User: What surface of this bacterial thioesterase family protein does the minibinder cover?

Target: MNDHFDTLVRVRYAETDQMGVVYHANYFLYFEIGRTEYIRSIGVEYKKMETEDDCFFVVASAKIRHLRPARYDDLLRIRTRITEANRRTARISYEVFNDASGELLTRGETYHVFCDHLGRPKLLPEKYRRYFEPEARPASAPAESK

Starting binder: GDDDDDDGDDGDFEITIKFAPFYDEKSKELKLRPFDIDVEGPNKDKILEEFLKELPDVLSQIIDVESLPGLRNPEKRKEAKKRLEEYLNFD

The two are predicted to dock like this:
């Protein structure tokens, strides 16, 4: 079980202002890319969770801590971790590095809730808990991990 | 240049934005309503203005978001904050 997942993303021209600097809002896109790849890597597909279980993993809060700019054509290494999770919420952290230099450019954090397609609160279905709650394996469900 | 401008930014800063999910009966879609945004650090007003200019385009690539009118409408902001609290306290 990895405590993080790295995703590589090339900064495109459309993601930058007229000076070649990434618009700050685009870090949410980079976070989403990293988050989606991490969740897939641990065995969960968002679309399947949405269509088969009527469970949507939606952002309720996002934080960007800007340290240095990313620029057009930089290769970004997005390091993603699930730092906290329970049946109602999950907290995910992000570190965005310039892959060539190793320099940390931005930190991020997103806070998520689970809901149904009508936006009503929903508890994370049991079959997904072990993927989101590694440290909080239910006392009644350790046999699933073998 | 060789000044701190070489970093191409407005210094260290932090942006926080909060959302609440809601169902839009007109479109029949689950959407996010932004209801709070804060910027801390130097040049925060400039950073906030630039961030809000680009936010709708970025979030539309990720999730359907009720955009800037939700941030400027006090009643929508109050409703969204209350709705998020319901999620955090759901039993």
């Amino acid at each position: 079980m990895n405590d993080h997942f790295d995703t590589l993303v090339r900064v495109r021209y459309a993601e930058t202002d007229q000076m070649g600097v990434v618009y700050h809002a685009n870090y949410f896109l980079y976070f989403e890319i990293g988050r989606t790849e991490y969740i897939r890597s641990i065995g969960v597909e968002y679309k399947k969770m949405e269509t088969e279980d009527d469970c949507f993993f939606v952002v309720a809060s996002a934080k960007i801590r800007h340290l240095r700019p990313a620029r057009y054509d930089d290769l970004l290494r997005i390091r993603t971790r699930i730092t906290e999770a329970n049946r109602r919420t999950a907290r995910i952290s992000y570190e965005v590095f310039n892959d060539a230099s190793g320099e940390l450019l931005t930190r991020g954090e997103t806070y998520h809730v689970f809901c149904d397609h009508l936006g009503r609160p929903k508890l994370l279905p049991e079959k997904y808990r072990r993927y989101f709650e590694p440290e909080a394996r239910p006392a009644s469900a350790p046999a699933e991990s073998k | 240049g060789d000044d701190d401008d070489d970093d191409g930014d407005d210094g260290d800063f932090e942006i926080t934005i909060k959302f609440a999910p809601f169902y839009d009966e007109k479109s029949k879609e689950l959407k996010l309503r932004p209801f709070d945004i804060d910027v801390e650090g130097p040049n925060k007003d400039k950073i906030l203005e630039e961030f809000l200019k680009e936010l709708p385009d970025v979030l539309s690539q990720i999730i359907d978001v009720e955009s800037l009118p939700g941030l400027r409408n006090p009643e929508k902001r109050k409703e969204a904050k209350k709705r998020l609290e319901e999620y955090l306290n759901f039993d």

Expert: The binder's first strand pairs with the target strand running from A60 to H66. Its first helix lies over target residues Y23 to E32, while its second strand and C-terminal end cover the region from target V113 to L123. All structures and outcomes here come from computational prediction, not measurement.

User: The first step is L30D/I62A/F90L in the binder. What do those residues touch, and what happens?

Expert: L30, on the second strand, rests against target F56 and C115. I62, in the first helix, meets target F28, L29 and E32, and F90, in the tail, covers target P121 to L123. The step is expected to hurt badly, and no reliable complex emerges. Shrinking two hydrophobic side chains and charging another probably removes too much nonpolar surface.

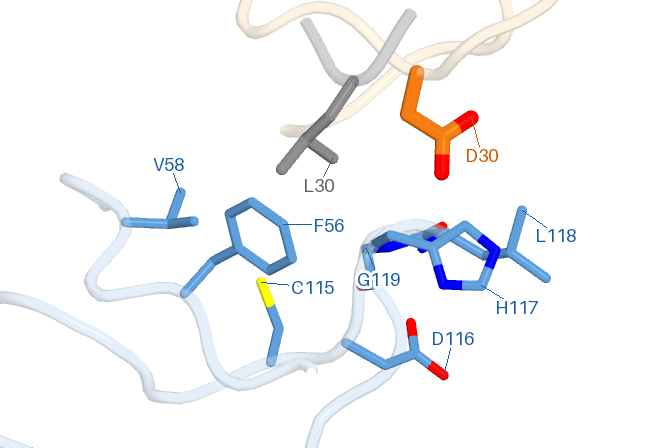
L30D near target F56 and C115, with the old side chain gray, the new one orange and target residues blue. Each close-up shows one of several predicted models, with close polar atoms joined by dashes; the text counts only contacts that most of the models share.

User: What about L30F/Y87R/F90V?

Expert: Besides L30 and F90, this changes Y87 in the third helix, which lies on target V113, C115 and P121 and hydrogen-bonds to the G119 backbone. It ranks far worse. F30 still reaches target C115, but R87 and V90 find no lasting partner, and neighboring binder residues lose contacts too. The C-terminal end seems to loosen without its aromatic rings.

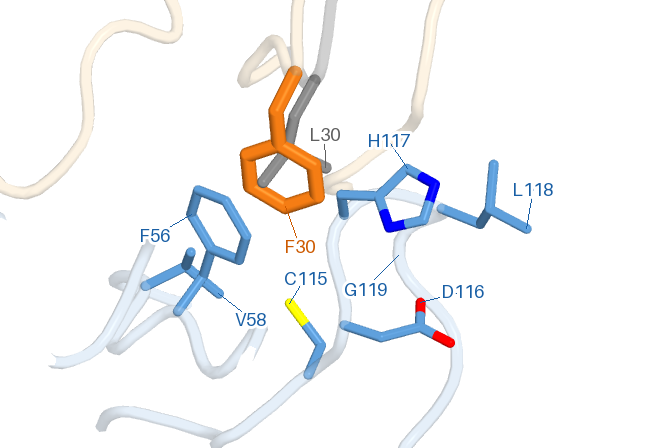
L30F beside target F56, V58 and C115.

User: And D12E/L84M/Y87L?

Expert: Loop residue D12 forms a salt bridge with target R65, and L84 touches target A60 from the helix it shares with Y87. The step is predicted to be harmless, with no gain. E12 trades the bridge for target L67, M84 adds target V113, and L87 sits against target R120 and P121. A nonpolar side chain may be enough at 87.

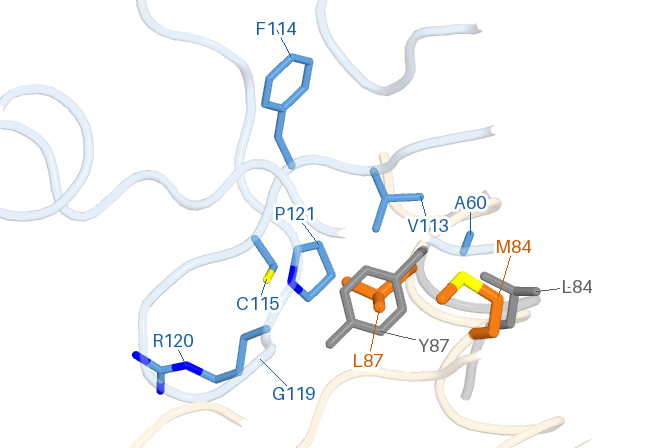
Y87L and L84M near target A60, V113 and P121.

User: How does G8N/E54K/E86R do?

Expert: G8, in the N-terminal loop, grazes target V21, E54 in the first helix leans on target Y23, and E86 in the third skims target P121. The ranking hardly moves. K54 keeps the contact with target Y23, perhaps because lysine also has a nonpolar stem, while N8 and R86 stay clear of the target.

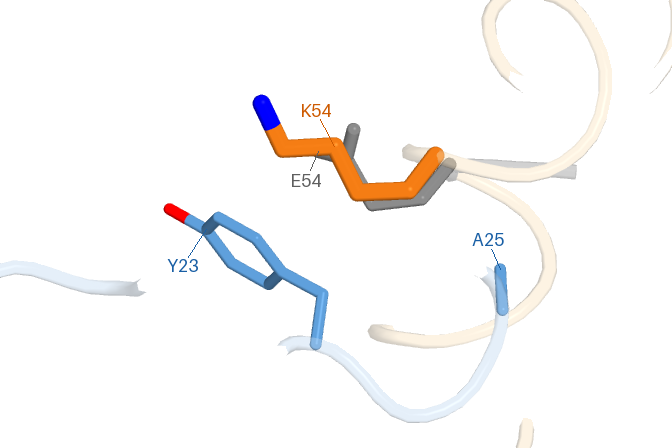
E54K next to target Y23 and A25.

User: What happens with I15P/P21A/Y87N?

Expert: In the first strand, I15 pairs backbones with target I64, and P21 touches target V58 and C115. Y87 covers the patch around target V113. This is computed to be strongly unfavorable, with no dependable binding mode. Proline lacks an amide hydrogen and likely disrupts the strand pairing, though the other replacements also give up nonpolar surface.

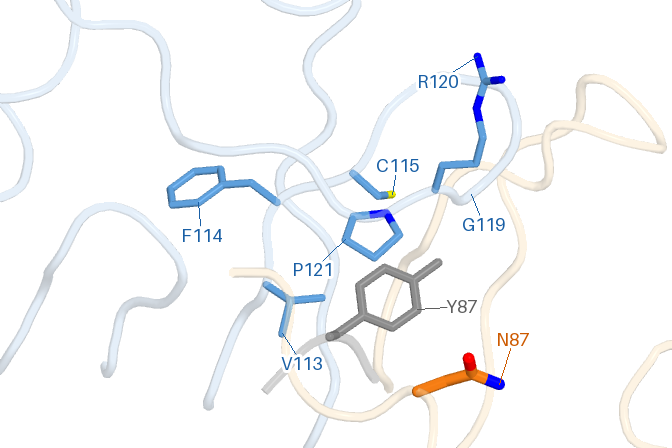
Y87N, laid onto the earlier design's pose, near target V113, G119 and P121.

User: What about D9F/D12Q/F13L?

Expert: Loop residue D9 hydrogen-bonds to target H66, D12 pairs with target R65, and F13, on the first strand, lies against target H24 and H66. The step ranks about level. F9 makes no lasting contact and Q12 shifts to target L67, but L13 keeps both histidines and the backbone bond to target H66. The loop's polar contacts appear dispensable.

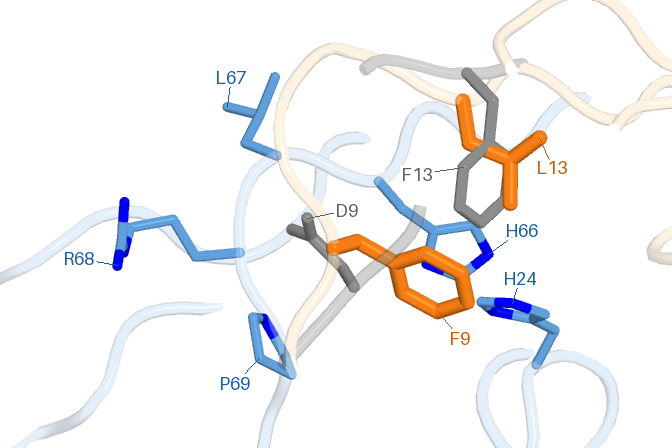
F13L and D9F near target H24, H66 and P69.

User: And G8A/T16I/Y87V?

Expert: G8 grazes target V21, T16 on the first strand brushes target S61 to K63, and Y87 bonds to the target G119 backbone. This is expected neither to help nor to hurt. A8 is free of the target, I16 settles against target K63, and V87 keeps target V113 and P121 without the hydrogen bond. Again, nonpolar contact seems sufficient at 87.

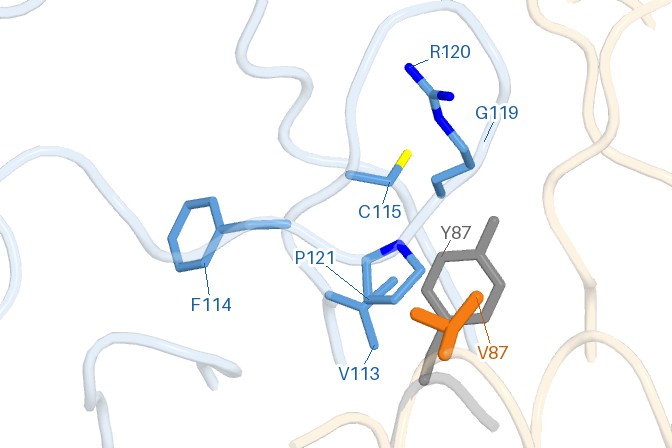
Y87V beside target V113, C115 and P121.

User: What does D7E/G8A/E86R do?

Expert: These residues make only glancing contact, with target R71, V21 and P121 respectively. The step is computed to be neutral. E7 and A8 engage nothing consistently, and R86 still skims target P121. The binder's D91 loses its salt bridge to target R88, apparently at little cost.

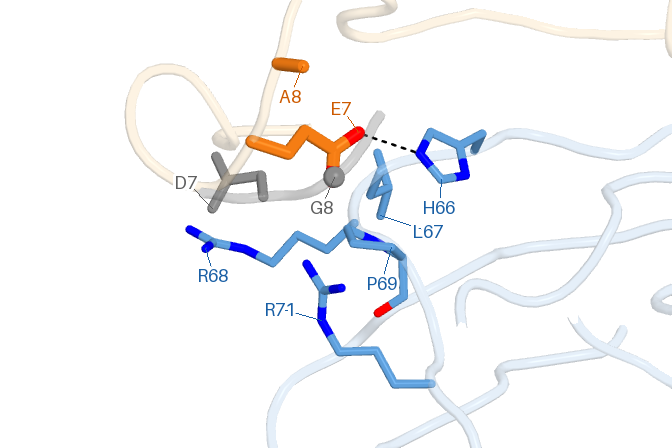
D7E and G8A near the target stretch from H66 to R71.

User: How about D7M/F13Y/V58I?

Expert: D7 grazes target R71, F13 lies on target H24 and H66, and V58, in the first helix, touches target A25 and N26. It ranks about the same. Y13 adds a hydrogen bond to target H24, I58 keeps the same partners, and M7 has none. The new bond may only repay the cost of shedding water.

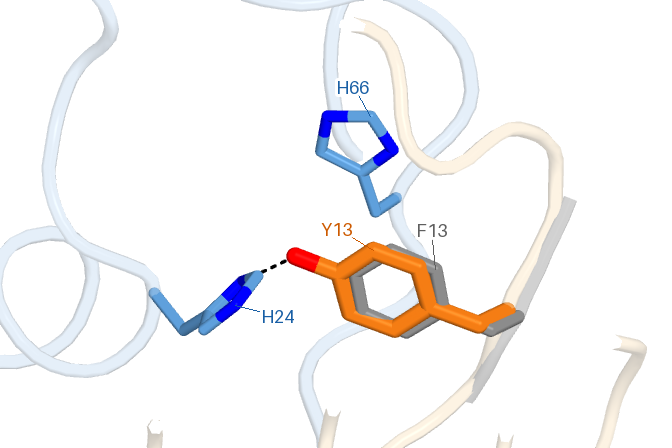
F13Y with target H24 and H66.

User: What comes of D6S/D7E/E86N?

Expert: D6 and D7 brush target R71 from the N-terminal loop, and E86 skims target P121. This is predicted to be helpful, so it replaces the starting sequence as the working design. S6 and E7 only graze target R68 and P69, and N86 has no regular partner. The binder carries less negative charge, but the contacts do not explain the gain.

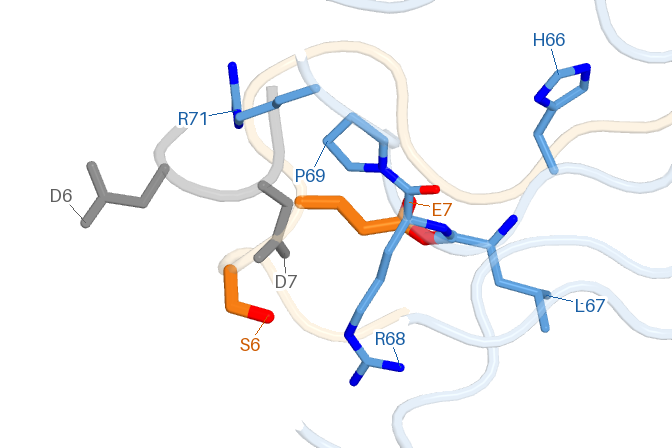
D7E and D6S near target R68, P69 and R71.

User: On that background, what about L30A/F51L/F90Y?

Expert: L30 rests on target F56 and C115, F51 in the first helix meets target H24, A25 and I64, and F90 touches target R88, P121 and K122. The step ranks worse. A30 makes a backbone bond to target H117 but loses both former partners, L51 no longer reaches target I64, and Y90 keeps only target P121. Thinner packing is a plausible cause.

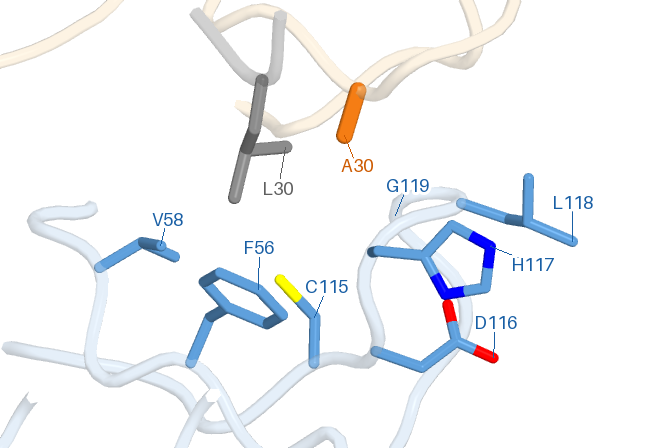
L30A near target F56, C115 and H117.

User: And I17L/L30Y/Y87E?

Expert: I17, in the first strand, pairs backbones with target A62, while L30 and Y87 cover the patches at target F56 and V113. This is predicted to be very harmful. L17 keeps its pairing and touches target F28, but Y30 merely brushes target H117 and G119, and E87 disengages. Losing both neighboring nonpolar patches probably explains it.

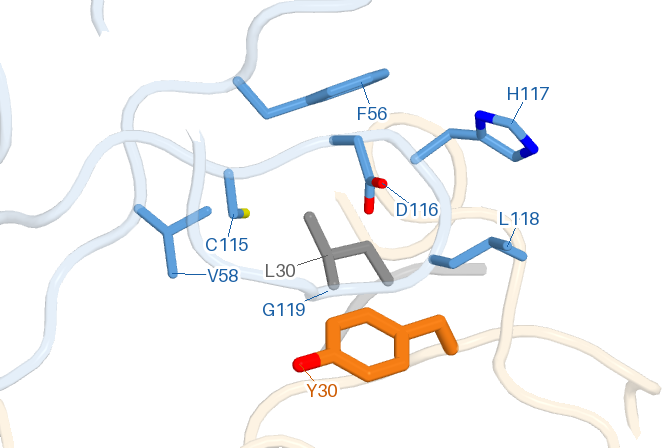
L30Y beside target F56, H117 and G119.

User: What about E7D/N86W/Y87E?

Expert: E7 grazes target P69, N86 has no partner, and Y87 touches target V113, P121 and the G119 backbone. The step is expected to hurt. D7 and W86 stay off the target, and E87 retains only target P121. A carboxylate likely suits this nonpolar patch poorly.

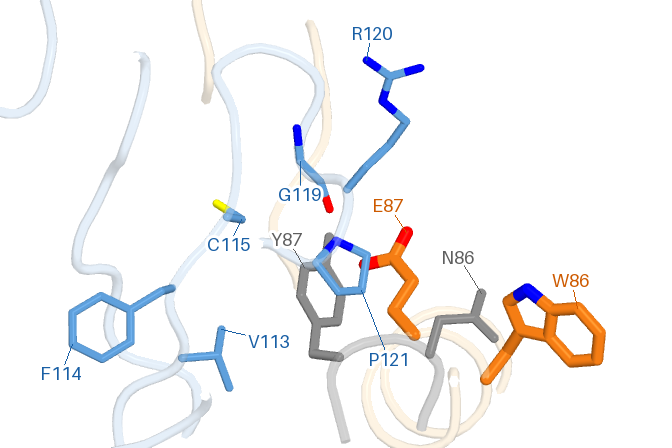
Y87E and N86W near target V113, G119 and P121.

User: How does L30K/L55N/L88M fare?

Expert: L30 sits on target F56 and C115, L55 in the first helix brushes target A25, and L88 in the third skims target Y111 and V113. It is computed to be unfavorable. M88 meets those partners more fully and N55 reaches target Y23, but K30 moves to target L118 and G119. The new contacts apparently cannot make up for leucine's fit at 30.

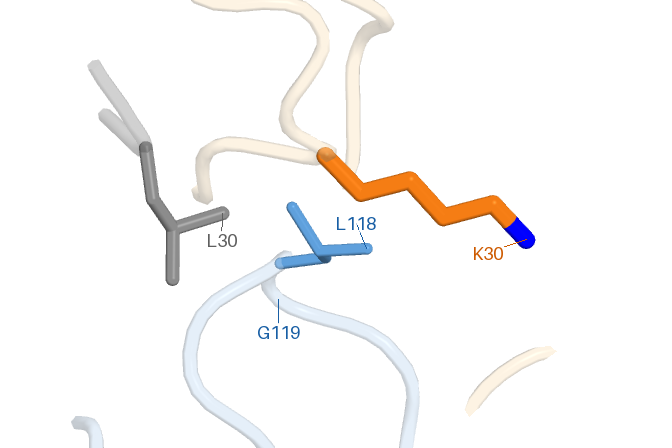
L30K near target L118 and G119, with the old binder laid onto the new pose.

User: And E7K/D10N/I17W?

Expert: Loop residues E7 and D10 graze target P69 and H24, and I17 pairs with target A62. This ranks worse. K7 and N10 lose their light contacts, W17 keeps the pairing, and the binder's E54 loses a bond to the target A25 backbone. Tryptophan's bulk may nudge the helix, though the contacts say little.

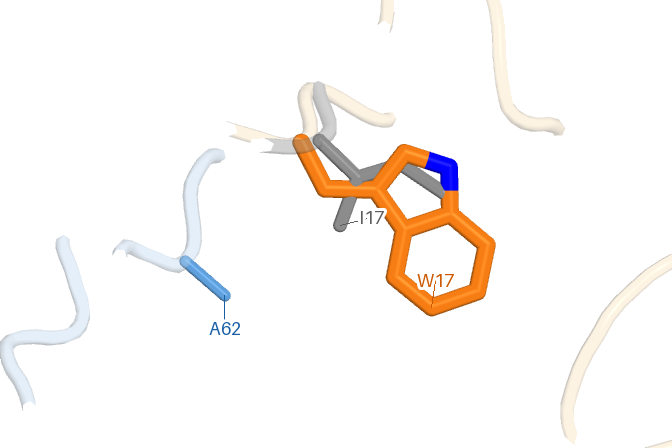
I17W opposite target A62.

User: What does E7D/E14Q/I17H do?

Expert: E7 grazes target P69, and I17 pairs with target A62. E14, on the first strand, lies along target K63 and forms a salt bridge with target R65. The step is expected to hurt severely, and the binder cannot be placed reliably. Removing that charge while making position 17 polar may weaken the paired strand.

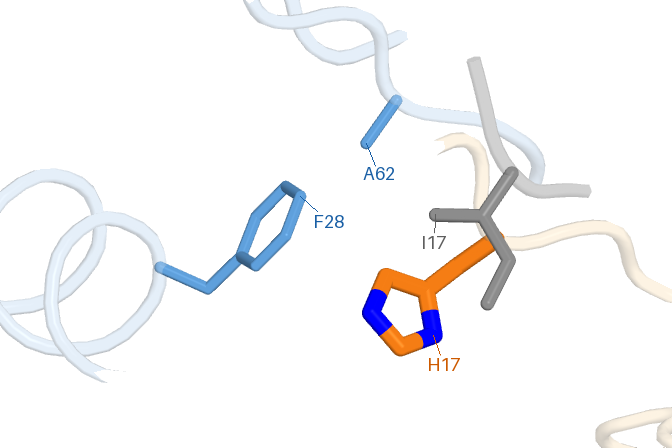
I17H near target F28 and A62.

User: What about T16I/E50R/L88V?

Expert: T16 brushes target S61 to K63, E50 in the first helix grazes target H24, and L88 skims target Y111 and V113. This ranks better and becomes the working design. I16 lies against target K63, R50 forms a salt bridge with target D17, and the binder's V88 makes a backbone hydrogen bond to target R88. T16I also appears in a neutral step, so the salt bridge is an appealing explanation, but no variant isolates it.

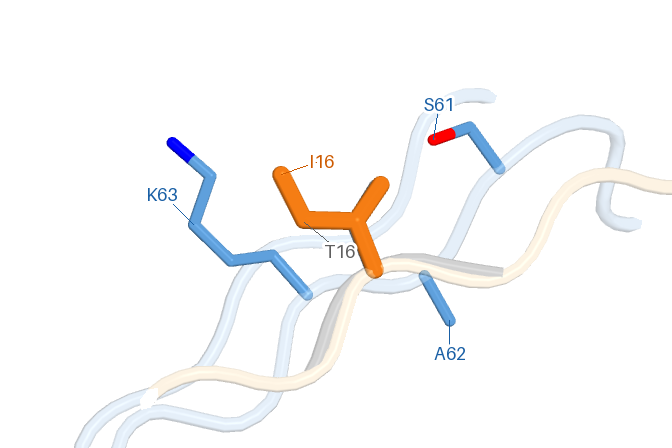
T16I beside target S61, A62 and K63.

User: Which design is best overall?

Expert: The one carrying D6S/D7E/T16I/E50R/E86N/L88V. It ranks far better than the start, and its interface is predicted with confidence.

Final binder: GDDDDSEGDDGDFEIIIKFAPFYDEKSKELKLRPFDIDVEGPNKDKILERFLKELPDVLSQIIDVESLPGLRNPEKRKEAKKRLENYVNFD

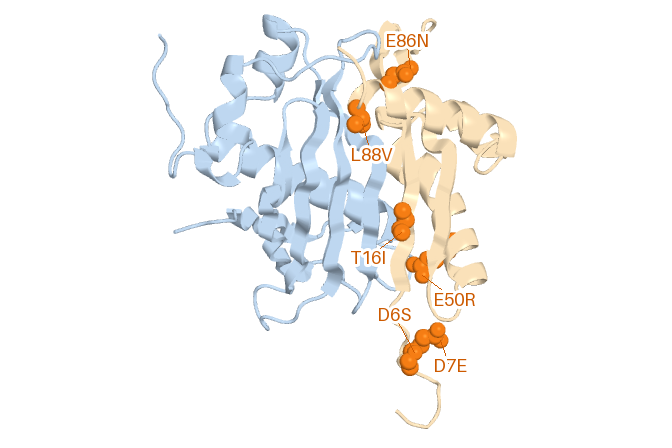
The final complex, with the target pale blue, the binder pale orange and side chains that differ from the start as orange spheres.

User: So what does this target want from a binder?

Expert: The predictions favor a strand whose residues 13, 15, 17 and 19 pair with the backbone of target H66, I64, A62 and A60. Binder position 13 accepts phenylalanine, leucine or tyrosine, isoleucine is preferred at 17, and glutamate at 14 suits target K63 and R65.

They also favor nonpolar cover from the binder: leucine at 30 on target F56 and C115, tyrosine, leucine or valine at 87 near target P121, and phenylalanine at 51 and 90. Arginine at binder position 50 complements target D17.

Because replacements come in groups, the cautions are inferences: avoid proline within the paired stretch, charged or small polar side chains at 87, and replacing the binder's I17, L30 or F90. The N-terminal loop appears much freer to vary.